The target was a lysozyme inhibitor LprI-like N-terminal domain-containing protein from Pseudomonadota, possibly a single domain of it.

Target sequence: MTGPRAAALALALCLGGTAAWAQAGGACRPGGSVEETNACAVRDYQEADTALQILYGDVMRALSAHERPALRQDHQAWQRARITQCKQAQRAQEQRPEWPRLYHECLVAQTRARRQALMHWLHHGEAPPHNE

Starting nanobody (VHH): QVQLQESGGGLVQPGGSLRLSCAASGFTFSSAVMYWVRQAPEKGLEWVSTITPPEGRTYYKESVKGRFTVSRDNAKNTLYLQMNSLKPEDAAQYYCATHPFVPGRGFRQYRGQGTQVTVSS

The site was mostly helical. On the target, it comprised hydrophobic I54, L55, M119 and L122 with acidic D58 alongside, the histidine pair H123 and H124, and a polar stretch at S64 and E67. Numbering runs sequentially along each chain and follows no antibody scheme. All structures and binding effects described here were computed, not measured. Each step made changes to the parent sequence, meaning the best nanobody up to that point.

## Step 1: T50V/Y59A/F107Y

In the binder's CDR2, T50 touched target M119 and hydrogen-bonded to H123, while Y59 lay against L55 and M119 and hydrogen-bonded to D58. In CDR3, F107 rested on target S64 and E67. Computed binding went down sharply. No reliable bound arrangement emerged, plausibly because valine and alanine could not supply the two CDR2 hydrogen bonds.

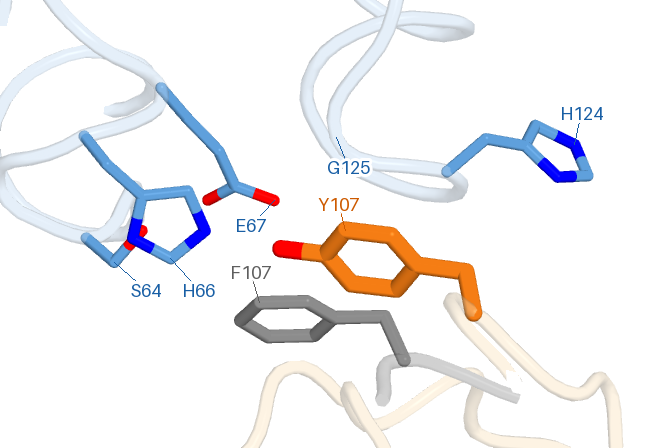
F107Y is overlaid on the parent pose near target S64 and E67, with the old side chain gray, the new one orange and target residues blue. The close-ups each come from a single predicted structure, whose polar contacts are dashed; only those that persist from model to model count as bonds in the text.

## Step 2: Y35H/T52I/Y59T

Binder Y35, in CDR1, had contacted target H123, T52 had touched L122, and Y59 had spanned L55, M119 and D58. The variant scored far below the parent sequence and could not be placed with confidence. Threonine was probably too short to stand in for Y59, though the other changes may have contributed.

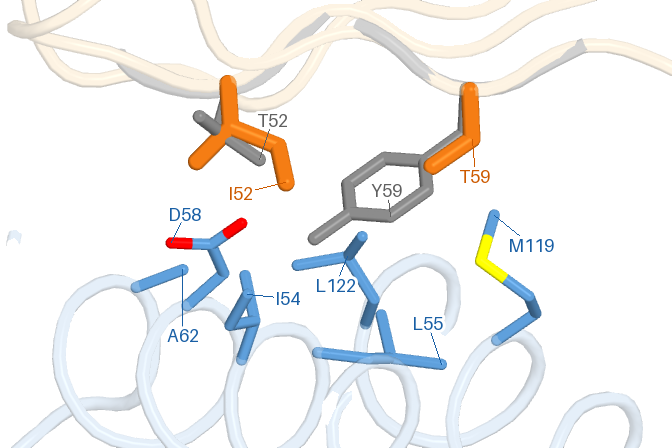
Y59T and T52I are shown on the parent pose with target L55, D58, M119 and L122.

## Step 3: V33L/Y59R

This step enlarged binder V33, which sat against target L122, and replaced the tyrosine that met L55, M119 and D58. The calculation strongly disfavored the pair, leaving the new contacts uncertain. Arginine could in principle pair with target D58, but it may have been a poor substitute for a ring on hydrophobic side chains.

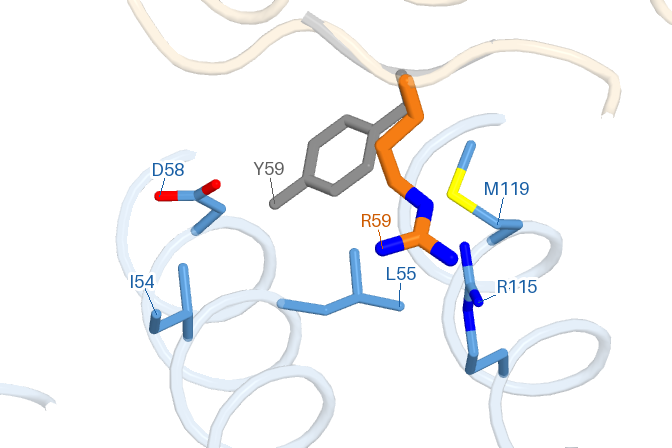
Y59R is overlaid on the parent pose beside target L55, D58 and R115.

## Step 4: Y35S/H99S/Q109S

All three binder residues had engaged the target's histidine pair. Y35 touched H123, H99 touched both and hydrogen-bonded to the H124 backbone, and Q109 bonded to H124 and the H123 backbone. The serines were expected to hurt binding badly. No dependable pose remained, and such small side chains probably left the histidines uncovered.

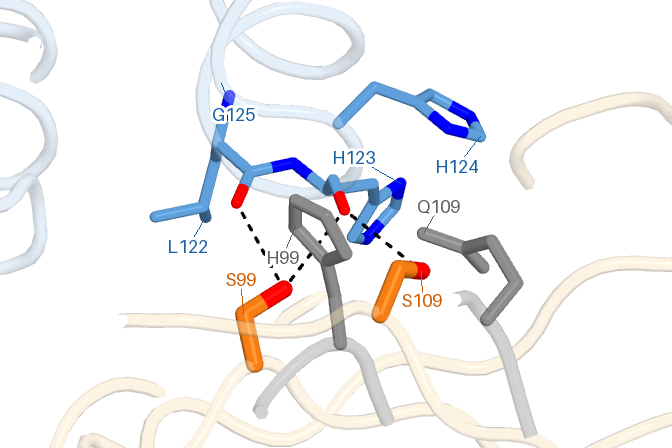
H99S and Q109S appear with target H123 and H124.

## Step 5: T52D/R57E/F107Y

Binder R57 had lain against target I54 and formed a salt bridge with D58, close to the like-charged R61. Binder T52 had touched target L122, and F107 had touched S64 and E67. Computed binding fell steeply, with no convincing complex. Two new carboxylates near target D58 would plausibly have turned attraction into repulsion.

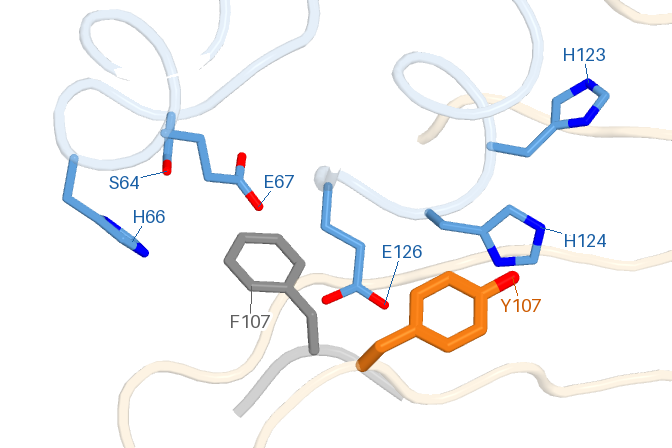
F107Y is drawn on the parent pose near target S64, H66 and E67.

## Step 6: H99R/F107Y/R108E

These changes all lay in CDR3, where H99 had contacted the target histidines, F107 had met S64 and E67, and R108 had lacked a consistent partner. The combination was heavily disfavored by the calculation. Without a trustworthy pose, the contacts could not show which change was responsible.

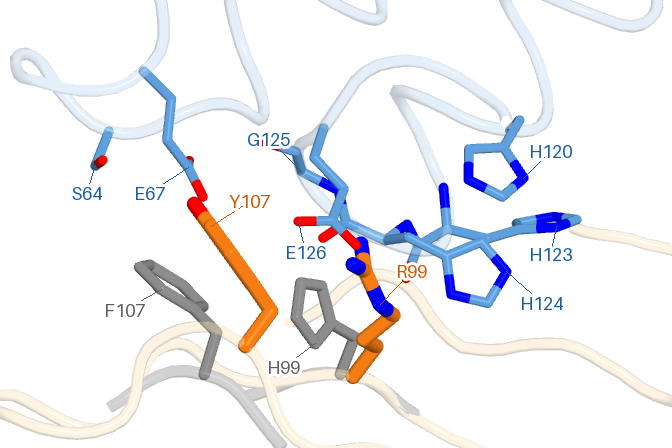
H99R and F107Y are overlaid on the parent pose with target E67, H123 and H124.

## Step 7: V33I/T50D/Y59R

Binder V33 had touched target L122, while T50 and Y59 had shared M119 and hydrogen-bonded to H123 and D58 respectively. This design scored far below the parent sequence, and its placement was unresolved. Setting two charges against a methionine may have been costly, since charged groups shed their water reluctantly.

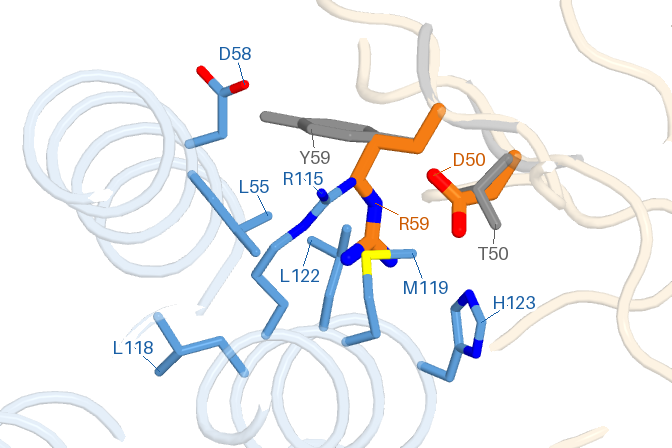
Y59R and T50D are shown on the parent pose beside target D58, M119 and H123.

## Step 8: V33Y/Y35T/F107N

A ring was added at binder V33, next to target L122, and rings were removed from Y35, on H123, and F107, on S64 and E67. Computed binding dropped by a wide margin. No clear binding mode was found, and either crowding at position 33 or the lost aromatic surface could have been the cause.

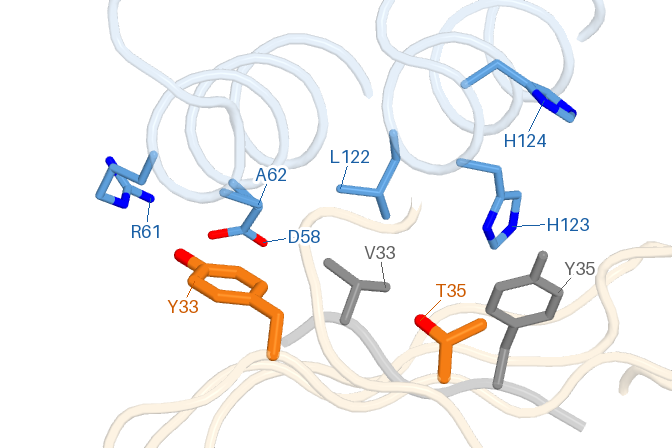
V33Y and Y35T appear near target A62, L122 and H123.

## Step 9: Y35F/T50R

Both binder residues had met target H123, Y35 by close contact and T50 by a hydrogen bond, and T50 had also touched M119. The changes were expected to hurt greatly and gave no credible pose. Phenylalanine removed only a hydroxyl, so the long, charged arginine seemed the likelier cause, although neither was tested alone.

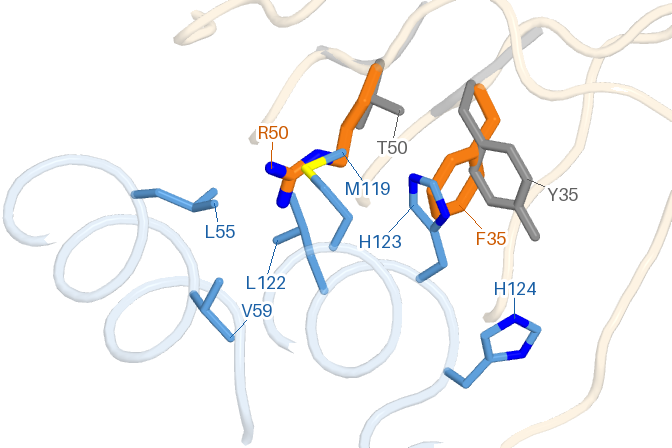
T50R and Y35F are laid onto the parent pose with target M119, L122 and H123.

## Step 10: R57P/Y59S/H99R

Binder R57 and Y59 had both bonded to target D58, and H99 had sat against the histidine pair. The calculation strongly disfavored this variant and could not position it reliably. Losing both partners of target D58 may have been enough, whatever the arginine at 99 contributed.

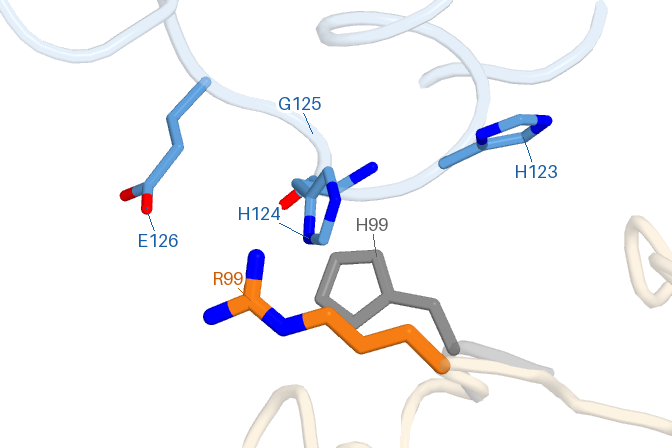
H99R is overlaid on the parent pose near target H123, H124 and E126.

## Step 11: T50Q/R57W

Larger side chains replaced binder T50, which had met target M119 and H123, and R57, which had met I54 and D58. Computed binding went far down, and the new contacts could not be assigned. Tryptophan could not keep the salt bridge, and glutamine may have been too long for threonine's space.

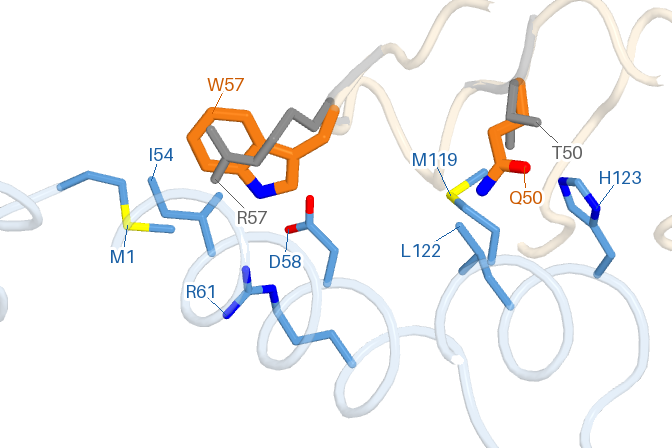
R57W and T50Q are drawn on the parent pose with target I54, D58, M119 and H123.

## Step 12: Y35N/Y59L/Q109F

Binder Y35 had rested on target H123, Y59 had bonded to D58 while covering L55 and M119, and Q109 had bonded to both histidine residues. The result scored far below the parent sequence, with no settled pose. Leucine and phenylalanine side chains cannot form those hydrogen bonds, which probably contributed.

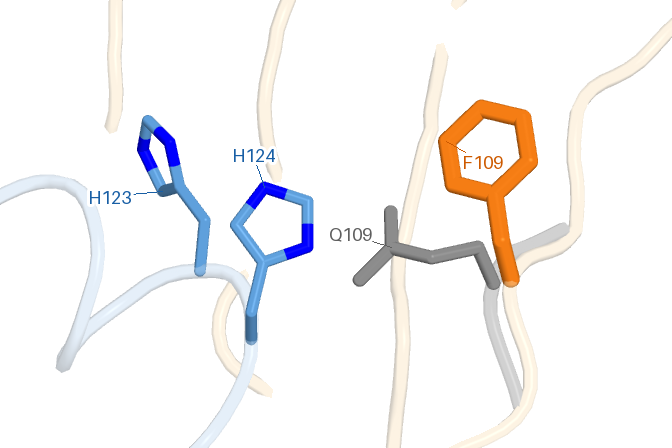
Q109F is shown on the parent pose next to target H123 and H124.

## Step 13: T50I/Q109L

Hydrophobic residues replaced two polar ones: binder T50, which had hydrogen-bonded to target H123, and Q109, which had bonded to H124 and the H123 backbone. The pair was expected to hurt severely. No complex was predicted with confidence, suggesting that the histidines needed polar partners as well as nonpolar cover.

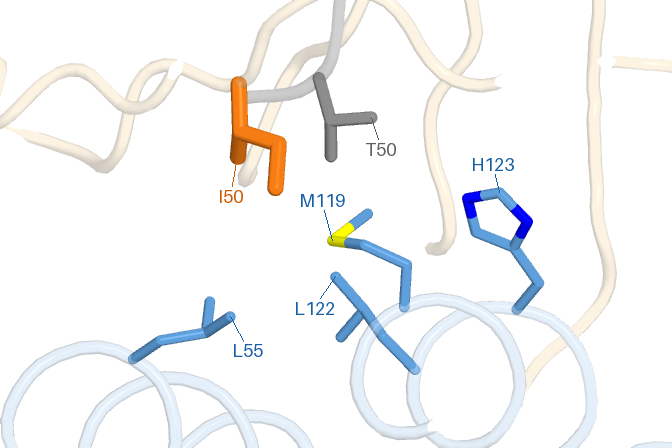
T50I appears among target L55, M119, L122 and H123.

## Step 14: Y35F/R57K/H99L

Binder Y35 had touched target H123, R57 had paired with D58, and H99 had contacted both histidines and bonded to the H124 backbone. Computed binding declined sharply, and no reliable pose was available. Leucine's inability to make that bond was one possible reason, but the two conservative changes could also have mattered.

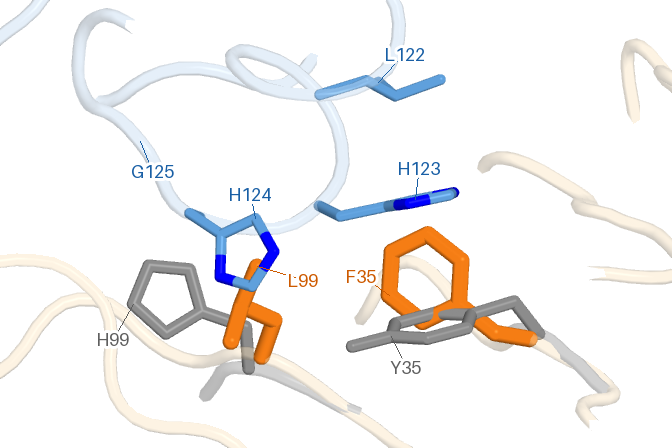
H99L and Y35F are overlaid on the parent pose near target H123 and H124.

## Step 15: Y35N/Y59F

Binder Y35 had lain against target H123, and Y59 had combined contact with L55 and M119 with a hydrogen bond to D58. The variant scored below the parent sequence, though less drastically than earlier ones.

Binder N35 hydrogen-bonded to the target's H123 backbone, and F59 kept L55 and M119 and added L122, but had no bond to D58. Neighbors shifted too: binder V33 reached target A62, framework W47 bonded to H123, T50 traded M119 and H123 for L122, and R57 left I54. The new contacts apparently did not make up for those lost.

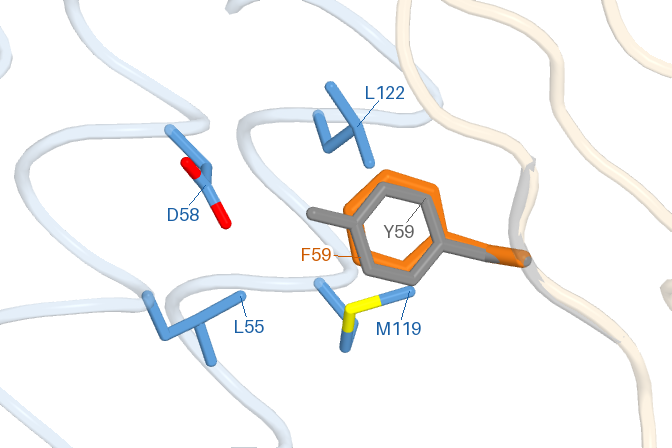
Y59F is shown with target L55, D58, M119 and L122, with the parent binder laid onto the variant's pose.

## Step 16: T52V/H99R

Binder T52 had touched target L122, and H99 had contacted H123 and H124 while bonding to the H124 backbone. Computed binding went up greatly, and this variant became the parent sequence.

Binder V52 lay against target D58. R99 gave up H123, kept both interactions with H124 and formed a salt bridge with target E67. Arginine's reach and charge offered a likely explanation, although the valine's share was not isolated. H99R had also appeared in steps 6 and 10, so its effect evidently depended on the accompanying changes.

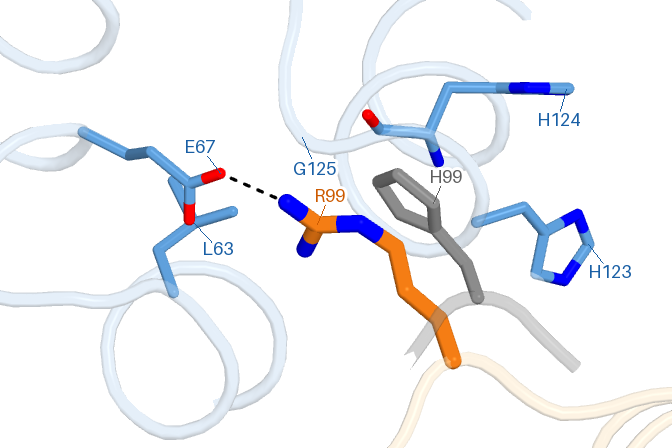
H99R appears with target E67, H123 and H124.

## Step 17: R57E/Y59F/R99K

Binder R57 and Y59 had held target D58 through a salt bridge and a hydrogen bond, while R99 had linked E67 and H124. The calculation strongly disfavored these changes, and they were not kept. No dependable pose emerged. Target D58 would have lost both bonds and faced a like charge, and lysine may not have matched arginine's ability to bond to two partners.

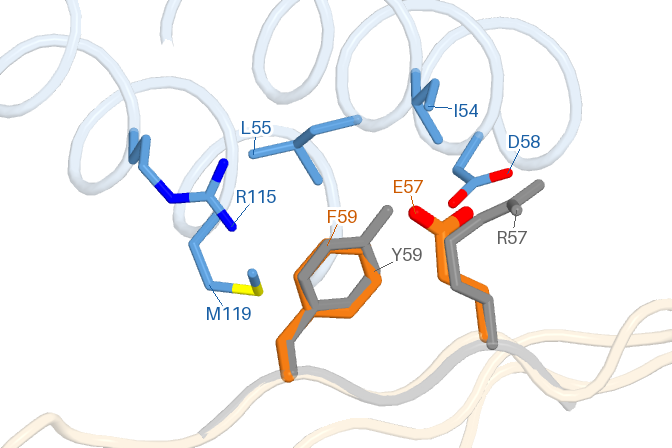
Y59F and R57E are overlaid on the parent pose beside target I54, L55, D58 and M119.

## Step 18: E55G/F107R/Q109K

Binder E55, in CDR2, had made no lasting contact. In this parent, F107 had touched only target S64, and Q109 had bonded to H124 and the H123 backbone. The changes were expected to help, and all three were carried forward.

Binder R107 hydrogen-bonded to the backbone of target A62. K109 kept its contact and hydrogen bond with H124 but not the bond to H123, and G55 had no steady partner. This exchange of contacts did not clearly explain the gain. A more positive binder may have suited the target's acidic D58 and E67.

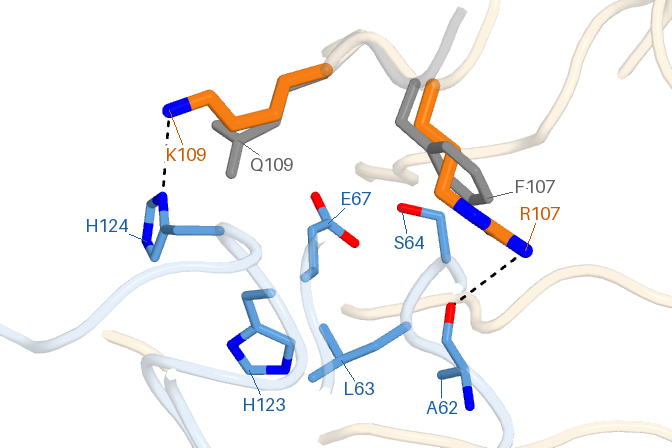
Q109K and F107R are shown with target A62, S64, E67 and H124.

## The resulting design

The best design came from step 18 and carried T52V/E55G/H99R/F107R/Q109K. It scored far above the starting nanobody, and its interface was predicted with confidence.

Final sequence: QVQLQESGGGLVQPGGSLRLSCAASGFTFSSAVMYWVRQAPEKGLEWVSTIVPPGGRTYYKESVKGRFTVSRDNAKNTLYLQMNSLKPEDAAQYYCATRPFVPGRGRRKYRGQGTQVTVSS

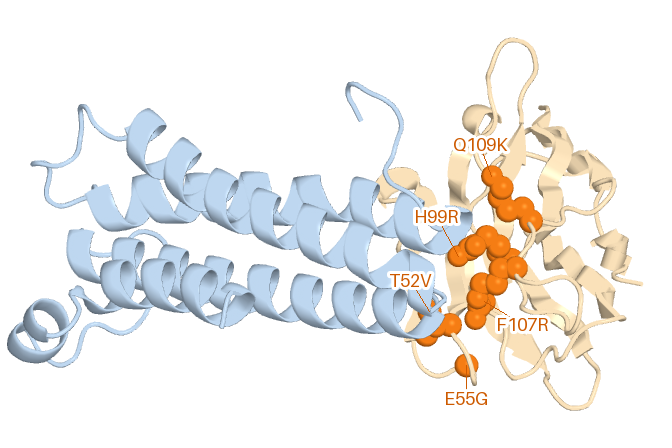
The whole final complex is shown with the target pale blue, the binder pale orange and side chains that differ from the start as orange spheres.

## What the predictions favored

The predictions favored keeping the binder's original core: V33 on target L122, aromatic Y35 and W47 on H123, and small, polar T50 touching M119 and bonding to H123. They also favored two bonding partners for target D58, namely positive R57 and the hydroxyl of Y59, whose ring covered L55 and M119. Compact V52 sat alongside. In CDR3, they favored long, positive hydrogen-bond donors: R99 reaching target E67, R107 at the A62 backbone and K109 on H124.

The calculation disfavored combinations that put acidic residues near target D58, shrank the binder's tyrosines, placed bulk or charge at binder position 50, or gave the target histidines nonpolar side chains in place of hydrogen-bonding ones. Every variant that altered binder position 33, 35, 50, 57 or 59 scored below its parent. Those changes never came singly, so the predictions supported preserving these residues as a group while adding polar contacts from CDR3.